# Mutating an antibody Fv against a DUF2283 protein

Target, a DUF2283 domain-containing protein from Anaerobutyricum hallii: MIQVKNYSYYYDKKYDDLLITFNARIPTYSDEVHNNIYLIYSEEDDSVIGTQIMYFKKRSLETLKKYLPRFLFDTVEELKLEVE

Starting Fv: VH: EVQLQESGPSLVKPSQTLSLTCSVTGDSLDNYPWSWIRKFPGNKLEYMGYIVNERVIHYHPSLKSRISITRDTSKNQYYLQLNSVTTEDTATYYCARRTSAYWGQGTSVTVSS VL: DIVLTQSPATLSVTPGDSVSLSCRASQSISNRLHWYQQKSHESPRLLIKYATTLESGIPSRFSGSGSGTDFTLSINSVETEDFGMYFCQQNYNQSLTFGGGTKLEIK

The two are predicted to dock like this:
């Protein structure tokens, strides 16, 4: 099943820091699931609604696939090619 | 509608491994953390742990040496394994979405010779 | 571990009474405190999430208050269906924990 999802992202070129959110209008909390990789959760229902990845371009896709839910990994894979 | 259902043995002998399955319908495992919780005789609840994905799993510290939570997204199921059980592991075991209204019905497990 | 201490352990009341159940955290957990009800032979039922937010389908006689370390579940005019166990639970960190429970029983 293929889903089209609305998301926002911000990439800080200076620090190589990527932030992705699928619902930026609700309160969230985060959990560091691997060194400098965070999952972002909705306070509303604990769903995974984003990620923050530091040192984004220096990380392998193999590492990112291990720690991210599939829908986030698919988005991150696309962004690896698009951000400078 | 989200539904969770536990399955597995109701009787396990001491020193064996307790293995339980949670079957989930109405949600994808990928979208939420999924939990195992147990209730002891005497009405005490223990949060055993939760799984986000194959690499991101959190366990109660007292169980960390003997617990394993895994999942199979193709079957939309997640699993509990508890090794080296004793009679103190006798409890009703629940699967649940993390901090949510969605719980399974519970399955009673007795550890006895 | 964040320890949640519930009091009283048992609360005996007559239907129609209004009651308050206490949950105290061993450290500040902001609003990350949730309340569950469990009746005999049933799964736990979420009543209140994030200290004060009433879960959909829960009667308005239930309410929650507090933040930080001290939290209260209030039941305004207890009904016979409300008797059972009440648990608080925190998700402030990765080590989710439950309180020891309060038994609400008929006097």
């Amino acid at each position: 099943m293929i889903q089209v999802k609305n998301y926002s992202y911000y990439y800080d070129k200076k620090y190589d820091d990527l932030l992705i959110t699928f619902n930026a209008r609700i309160p969230t909390y985060s959990d560091e699931v691997h060194n400098n990789i965070y999952l972002i959760y909705s306070e509303e229902d604990d769903s995974v609604i984003g990620t923050q990845i530091m040192y984004f371009k220096k990380r392998s896709l193999e590492t990112l696939k291990k720690y991210l839910p599939r829908f986030l990994f698919d988005t991150v894979e696309e962004l690896k090619l698009e951000v400078e | 509608e989200v539904q969770l259902q536990e399955s597995g043995p109701s009787l396990v002998k001491p020193s064996q491994t307790l293995s339980l399955t949670c079957s989930v319908t109405g949600d994808s495992l990928d979208n939420y953390p999924w939990s195992w919780i147990r209730k002891f005789p005497g009405n005490k609840l223990e949060y055993m742990g939760y799984i986000v994905n194959e690499r991101v799993i959190h366990y109660h510290p007292s169980l960390k040496s003997r617990i394993s939570i895994t999942r199979d997204t193709s079957k939309n199921q997640y699993y509990l394994q508890l090794n080296s059980v004793t009679t103190e592991d006798t409890a009703t075991y629940y699967c649940a979405r993390r901090t949510s209204a969605y719980w399974g019905q519970g399955t009673s497990v007795t550890v006895s010779s | 571990d964040i320890v949640l201490t519930q009091s009283p352990a048992t609360l005996s009341v007559t239907p129609g009474d209004s009651v308050s159940l206490s949950c105290r955290a061993s450290q500040s957990i902001s609003n990350r405190l949730h309340w569950y009800q469990q009746k005999s032979h049933e799964s736990p039922r979420l009543l209140i999430k994030y200290a004060t937010t009433l879960e959909s389908g829960i009667p308005s006689r239930f309410s929650g208050s507090g933040s930080g370390t001290d939290f209260t579940l209030s039941i305004n005019s207890v009904e016979t269906e409300d008797f059972g166990m009440y648990f608080c639970q925190q998700n402030y960190n990765q080590s989710l924990t439950f309180g020891g429970g309060t038994k609400l029983e008929i006097k």

The site comprised target strand residues Y29, D31, V33, L39 and Y41, a loop running from the acidic E43–D46 stretch to V48, and a partly helical patch from K66 to F71. Numbering is sequential along each chain, rather than by an antibody scheme. All structures and binding effects were computed, not measured. Each variant was built on the running best and compared with it.

## 1. Heavy V52F/R98L, light R32P

Heavy V52 grazed target L39, Y41 and V48, heavy R98 hydrogen-bonded to target Y29, and light R32 rested against that same tyrosine. The predicted effect was unfavorable for binding. No reliable binding mode emerged, leaving the cause open, though leucine could not have kept the side-chain hydrogen bond.

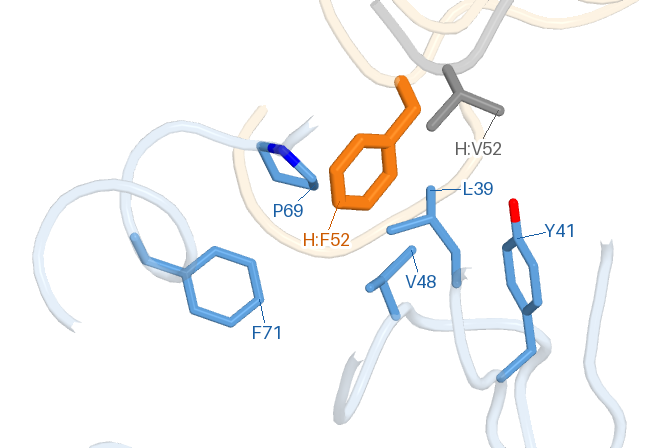
Heavy V52F near target L39, Y41 and V48, with the old side chain gray, the new one orange and target residues blue. These views use one predicted model apiece and draw its polar contacts as dashes; only those that persist from model to model count as bonds in the text.

## 2. Heavy Y32S, light Y50P

Heavy Y32 lay against target S47, while light Y50 hydrogen-bonded to target D46 and the E43 backbone. What followed in the prediction was impaired binding. The Fv could not be placed with confidence; removing both aromatic rings may have left the acidic loop poorly supported.

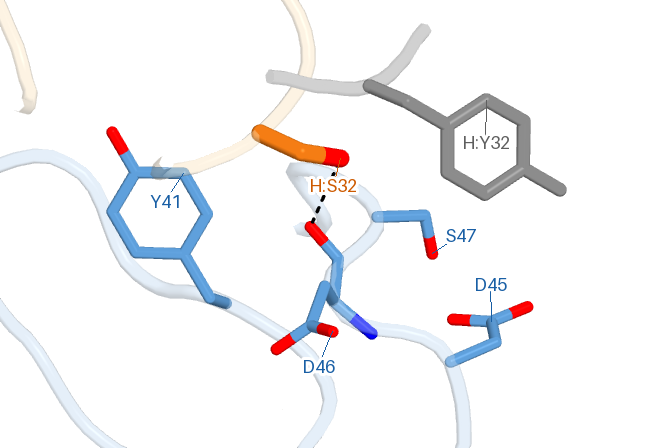
Heavy Y32S beside target D45, D46 and S47.

## 3. Heavy Y32H/P33G

These CDR-H1 neighbors contacted target S47 and Y41, respectively. With both replaced, the computed verdict was weaker binding. The geometry was uncertain, but glycine may have loosened the loop while giving up proline's contact.

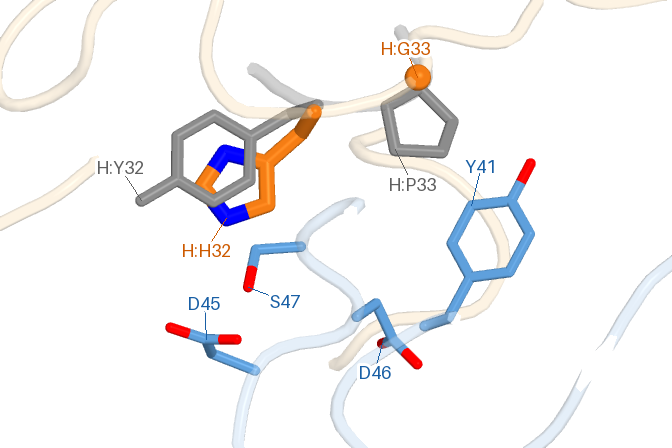
Heavy Y32H/P33G with target Y41, D46 and S47.

## 4. Heavy R55D/H58Y

Heavy R55 leaned on target K66 and Y67, close to the lysine's like charge; heavy H58 had no persistent contact. The predicted effect was roughly neutral, and the starting design stayed. Charge reversal brought no evident benefit, although the model was too uncertain to show why.

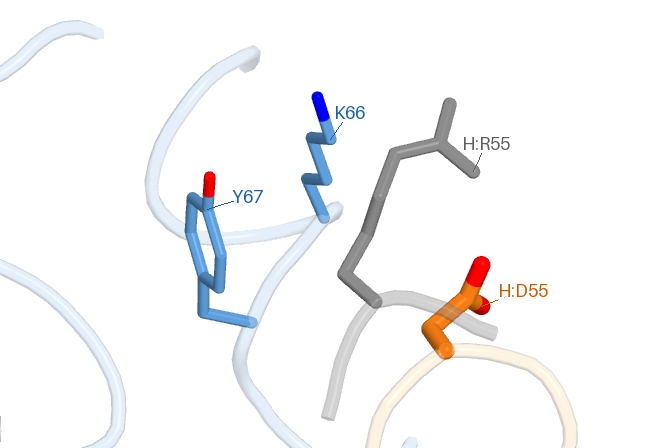
Heavy R55D beside target K66 and Y67.

## 5. Heavy R55G, light L96R

Heavy R55 again began beside target K66, while light L96 in CDR-L3 had no lasting contact. Enhanced binding was predicted, making this the running best.

Light R96 formed a salt bridge with target D31, and heavy G55 only brushed target K66 and Y67. Heavy N31 gained contact with target F71, though hydrogen bonds from heavy N53 and light Y50 and N91 were lost. The new charge pair, relief of repulsion, or both could explain the gain.

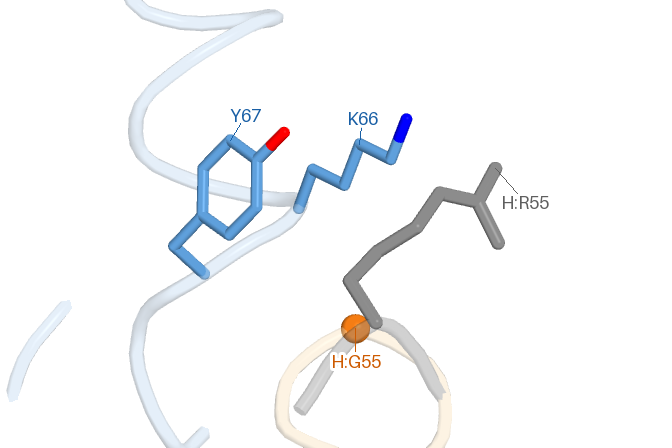
Heavy R55G beside target K66 and Y67.

## 6. Heavy P33R/N53V

Heavy P33 sat against target Y41 and D46, and heavy N53 skimmed target K66–P69. The modelled verdict was a large impairment. No dependable structure resulted. A long arginine may not have fitted in proline's place, but valine's share of the loss was unknown.

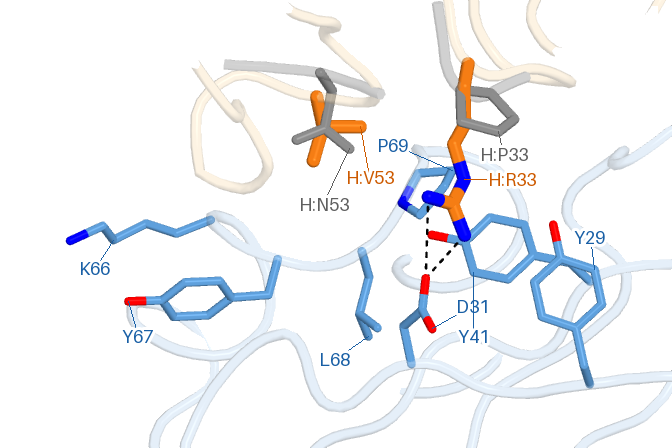
Heavy P33R/N53V with target Y41, Y67 and P69.

## 7. Heavy N53L

Heavy N53 in CDR-H2 made only glancing contact with target K66–P69. The predicted effect was strongly favorable, and the variant became the running best. Leucine settled against target P69. This lone mutation suggested that the largely nonpolar patch suited leucine's hydrocarbon better than a polar amide.

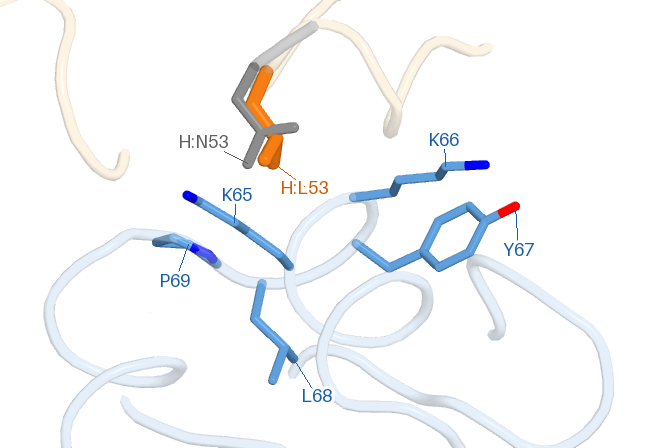
Heavy N53L near target Y67, L68 and P69.

## 8. Heavy G55N

Heavy G55 scarcely reached target K66 and Y67. No net change in binding was predicted, so glycine stayed. Asparagine packed against both residues and heavy L53 reached target L68, but these added contacts apparently counted for little.

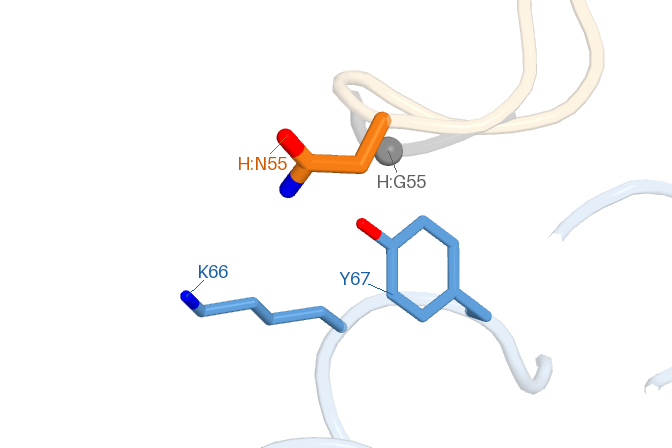
Heavy G55N beside target K66 and Y67.

## 9. Light Q94S

Light Q94 rested on target D31. The computed verdict was poorer binding. Serine, probably too short, held no stable contact, and a new hydrogen bond from light K49 to the target E43 backbone did not compensate.

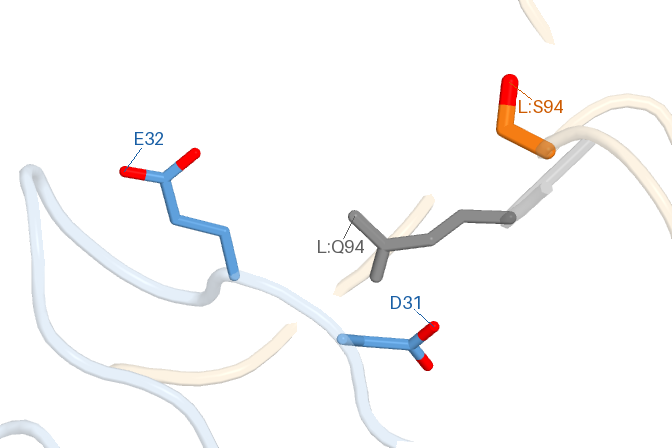
Light Q94S near target D31 and E32.

## 10. Heavy N31T/R98K

Heavy N31 shared a backbone hydrogen bond with target V48 and touched F71. Heavy R98 by now formed a salt bridge with target D31 and lay against Y29 and D46. The predicted effect was strongly unfavorable.

Threonine kept the backbone bond but lost target F71. Lysine hydrogen-bonded to target Y29, yet neither it nor light R96 bridged to D31, and light Q94 lost its contact there too. Releasing that aspartate plausibly contributed, though the mutations were not separated.

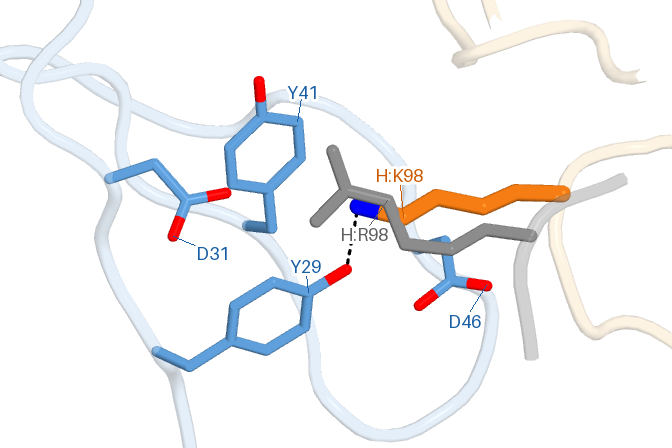
Heavy R98K with target Y29, D31 and D46.

## 11. Heavy W34N/G55N, light R32G

Heavy W34 had no regular target contact, heavy G55 grazed target K66 and Y67, and light R32 formed a salt bridge with target E43. Improved binding followed in the prediction, and all three mutations were carried forward.

Heavy N55 packed as in variant 8, while heavy N34 and light G32 stayed clear of the target. Light R96 gained a salt bridge with target D46 and a hydrogen bond to Y29, as heavy R98 let go of Y29 and D31. Since heavy G55N alone had been neutral, the other mutations probably mattered, perhaps through this rearrangement.

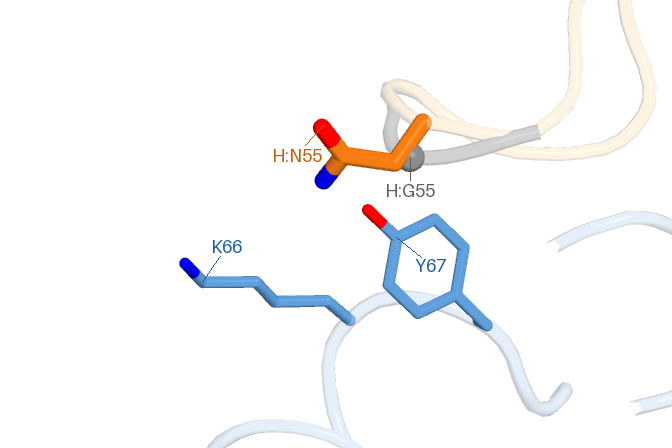
Heavy G55N next to target K66 and Y67.

## 12. Light N91E

Light N91 lightly touched target Y29 and D46. The modelled verdict was much weaker binding. Glutamate found no steady partner, and light R96 lost its bonds to both residues. The added negative charge likely repelled target D46 or distracted the nearby arginine.

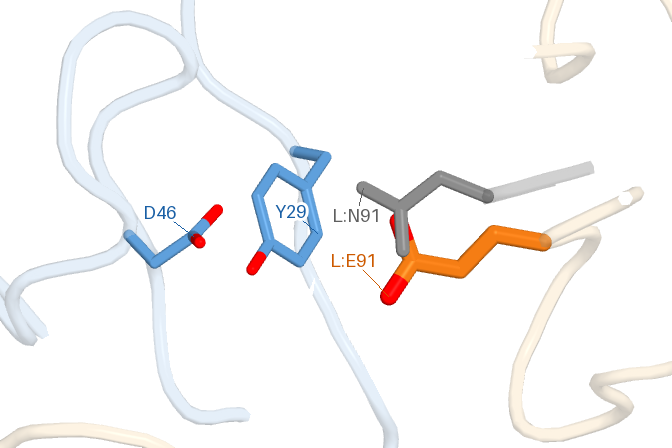
Light N91E near target Y29 and D46.

## 13. Heavy L53M/R98K/T99D

Heavy L53 covered target Y67, L68 and P69. Heavy R98 brushed target D45 and D46, and the heavy T99 backbone hydrogen-bonded to D46. The predicted effect was strongly unfavorable. Without a trustworthy structure no mutation could be singled out, although an aspartate beside the acidic loop was a plausible liability.

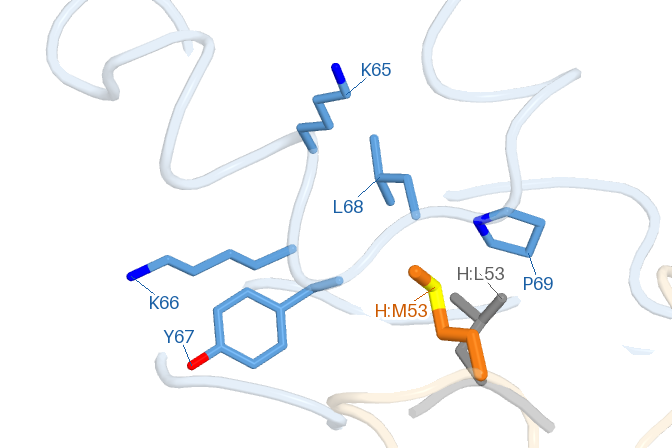
Heavy L53M near target Y67, L68 and P69.

## 14. Heavy N31R, light Y50W

Heavy N31 engaged target V48 and F71, and light Y50 lay against target E43. Reduced binding followed in the model.

Arginine preserved the old contacts, while tryptophan added target Y29 and a hydrogen bond to the E43 backbone. However, light R96 lost target Y29 and D46 as heavy R98 returned to Y29 and D31. This reversal of the shift in variant 11 may have outweighed the additions.

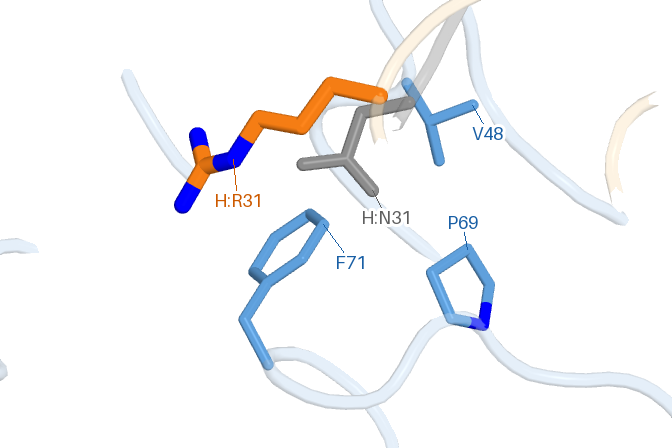
Heavy N31R with target V48, P69 and F71.

## 15. Heavy N55Q, light N91R

Heavy N55 rested on target K66 and Y67, and light N91 grazed target Y29 and D46. The computed verdict was improved binding, making this the running best.

Glutamine kept the same contacts. Light R91 took over the salt bridge with target D46 from light R96, and heavy T99 packed against target D45 and D46. Together with variant 12, this suggested a preference for positive charge at light 91, though arginine was never tested alone.

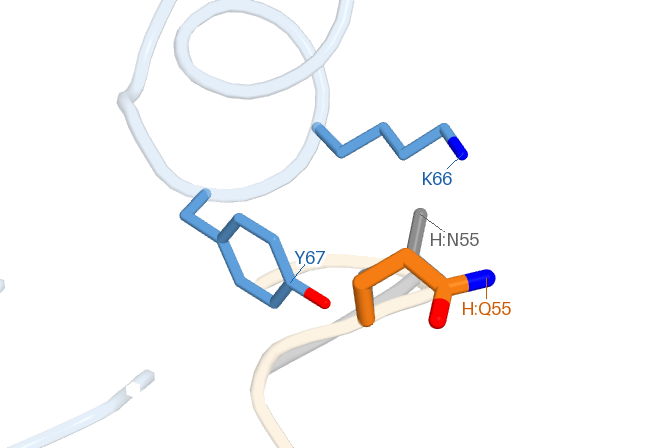
Heavy N55Q beside target K66 and Y67.

## Final design

Variant 15 was the overall best, carrying heavy W34N/N53L/R55Q and light R32G/N91R/L96R. It had a confidently modelled interface and was predicted to bind far better than the starting Fv.

Final sequence: VH: EVQLQESGPSLVKPSQTLSLTCSVTGDSLDNYPNSWIRKFPGNKLEYMGYIVLEQVIHYHPSLKSRISITRDTSKNQYYLQLNSVTTEDTATYYCARRTSAYWGQGTSVTVSS VL: DIVLTQSPATLSVTPGDSVSLSCRASQSISNGLHWYQQKSHESPRLLIKYATTLESGIPSRFSGSGSGTDFTLSINSVETEDFGMYFCQQRYNQSRTFGGGTKLEIK

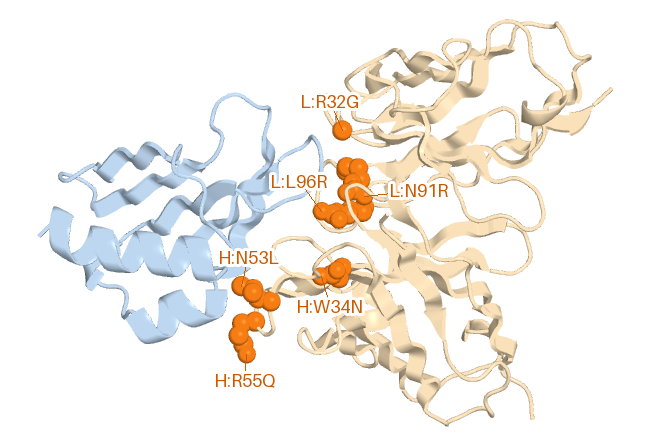
The final complex, with the target pale blue, the Fv pale orange and side chains that differ from the start as orange spheres.

## What this target wants

The predictions favored arginines in CDR-L3, with light R91 paired to target D46 and light R96 hydrogen-bonded to Y29, plus the reach of light Q94 toward target D31. On the target's Y67–P69 patch they favored leucine at heavy 53, the clearest single gain. Heavy 55, beside target K66, accepted small or neutral polar residues.

The predicted interface also rested on backbone hydrogen bonds from heavy N31 and T99 to target V48 and D46. Packing came from heavy Y32 and light Y50 along the acidic loop, and from heavy P33 and V56 against the target's strands.

The predictions disfavored an acid at light 91 and a short serine at light 94. Replacing heavy N31, Y32, P33, R98 or T99, or light Y50, also fared poorly, but only combinations were tested, so those cautions are less certain.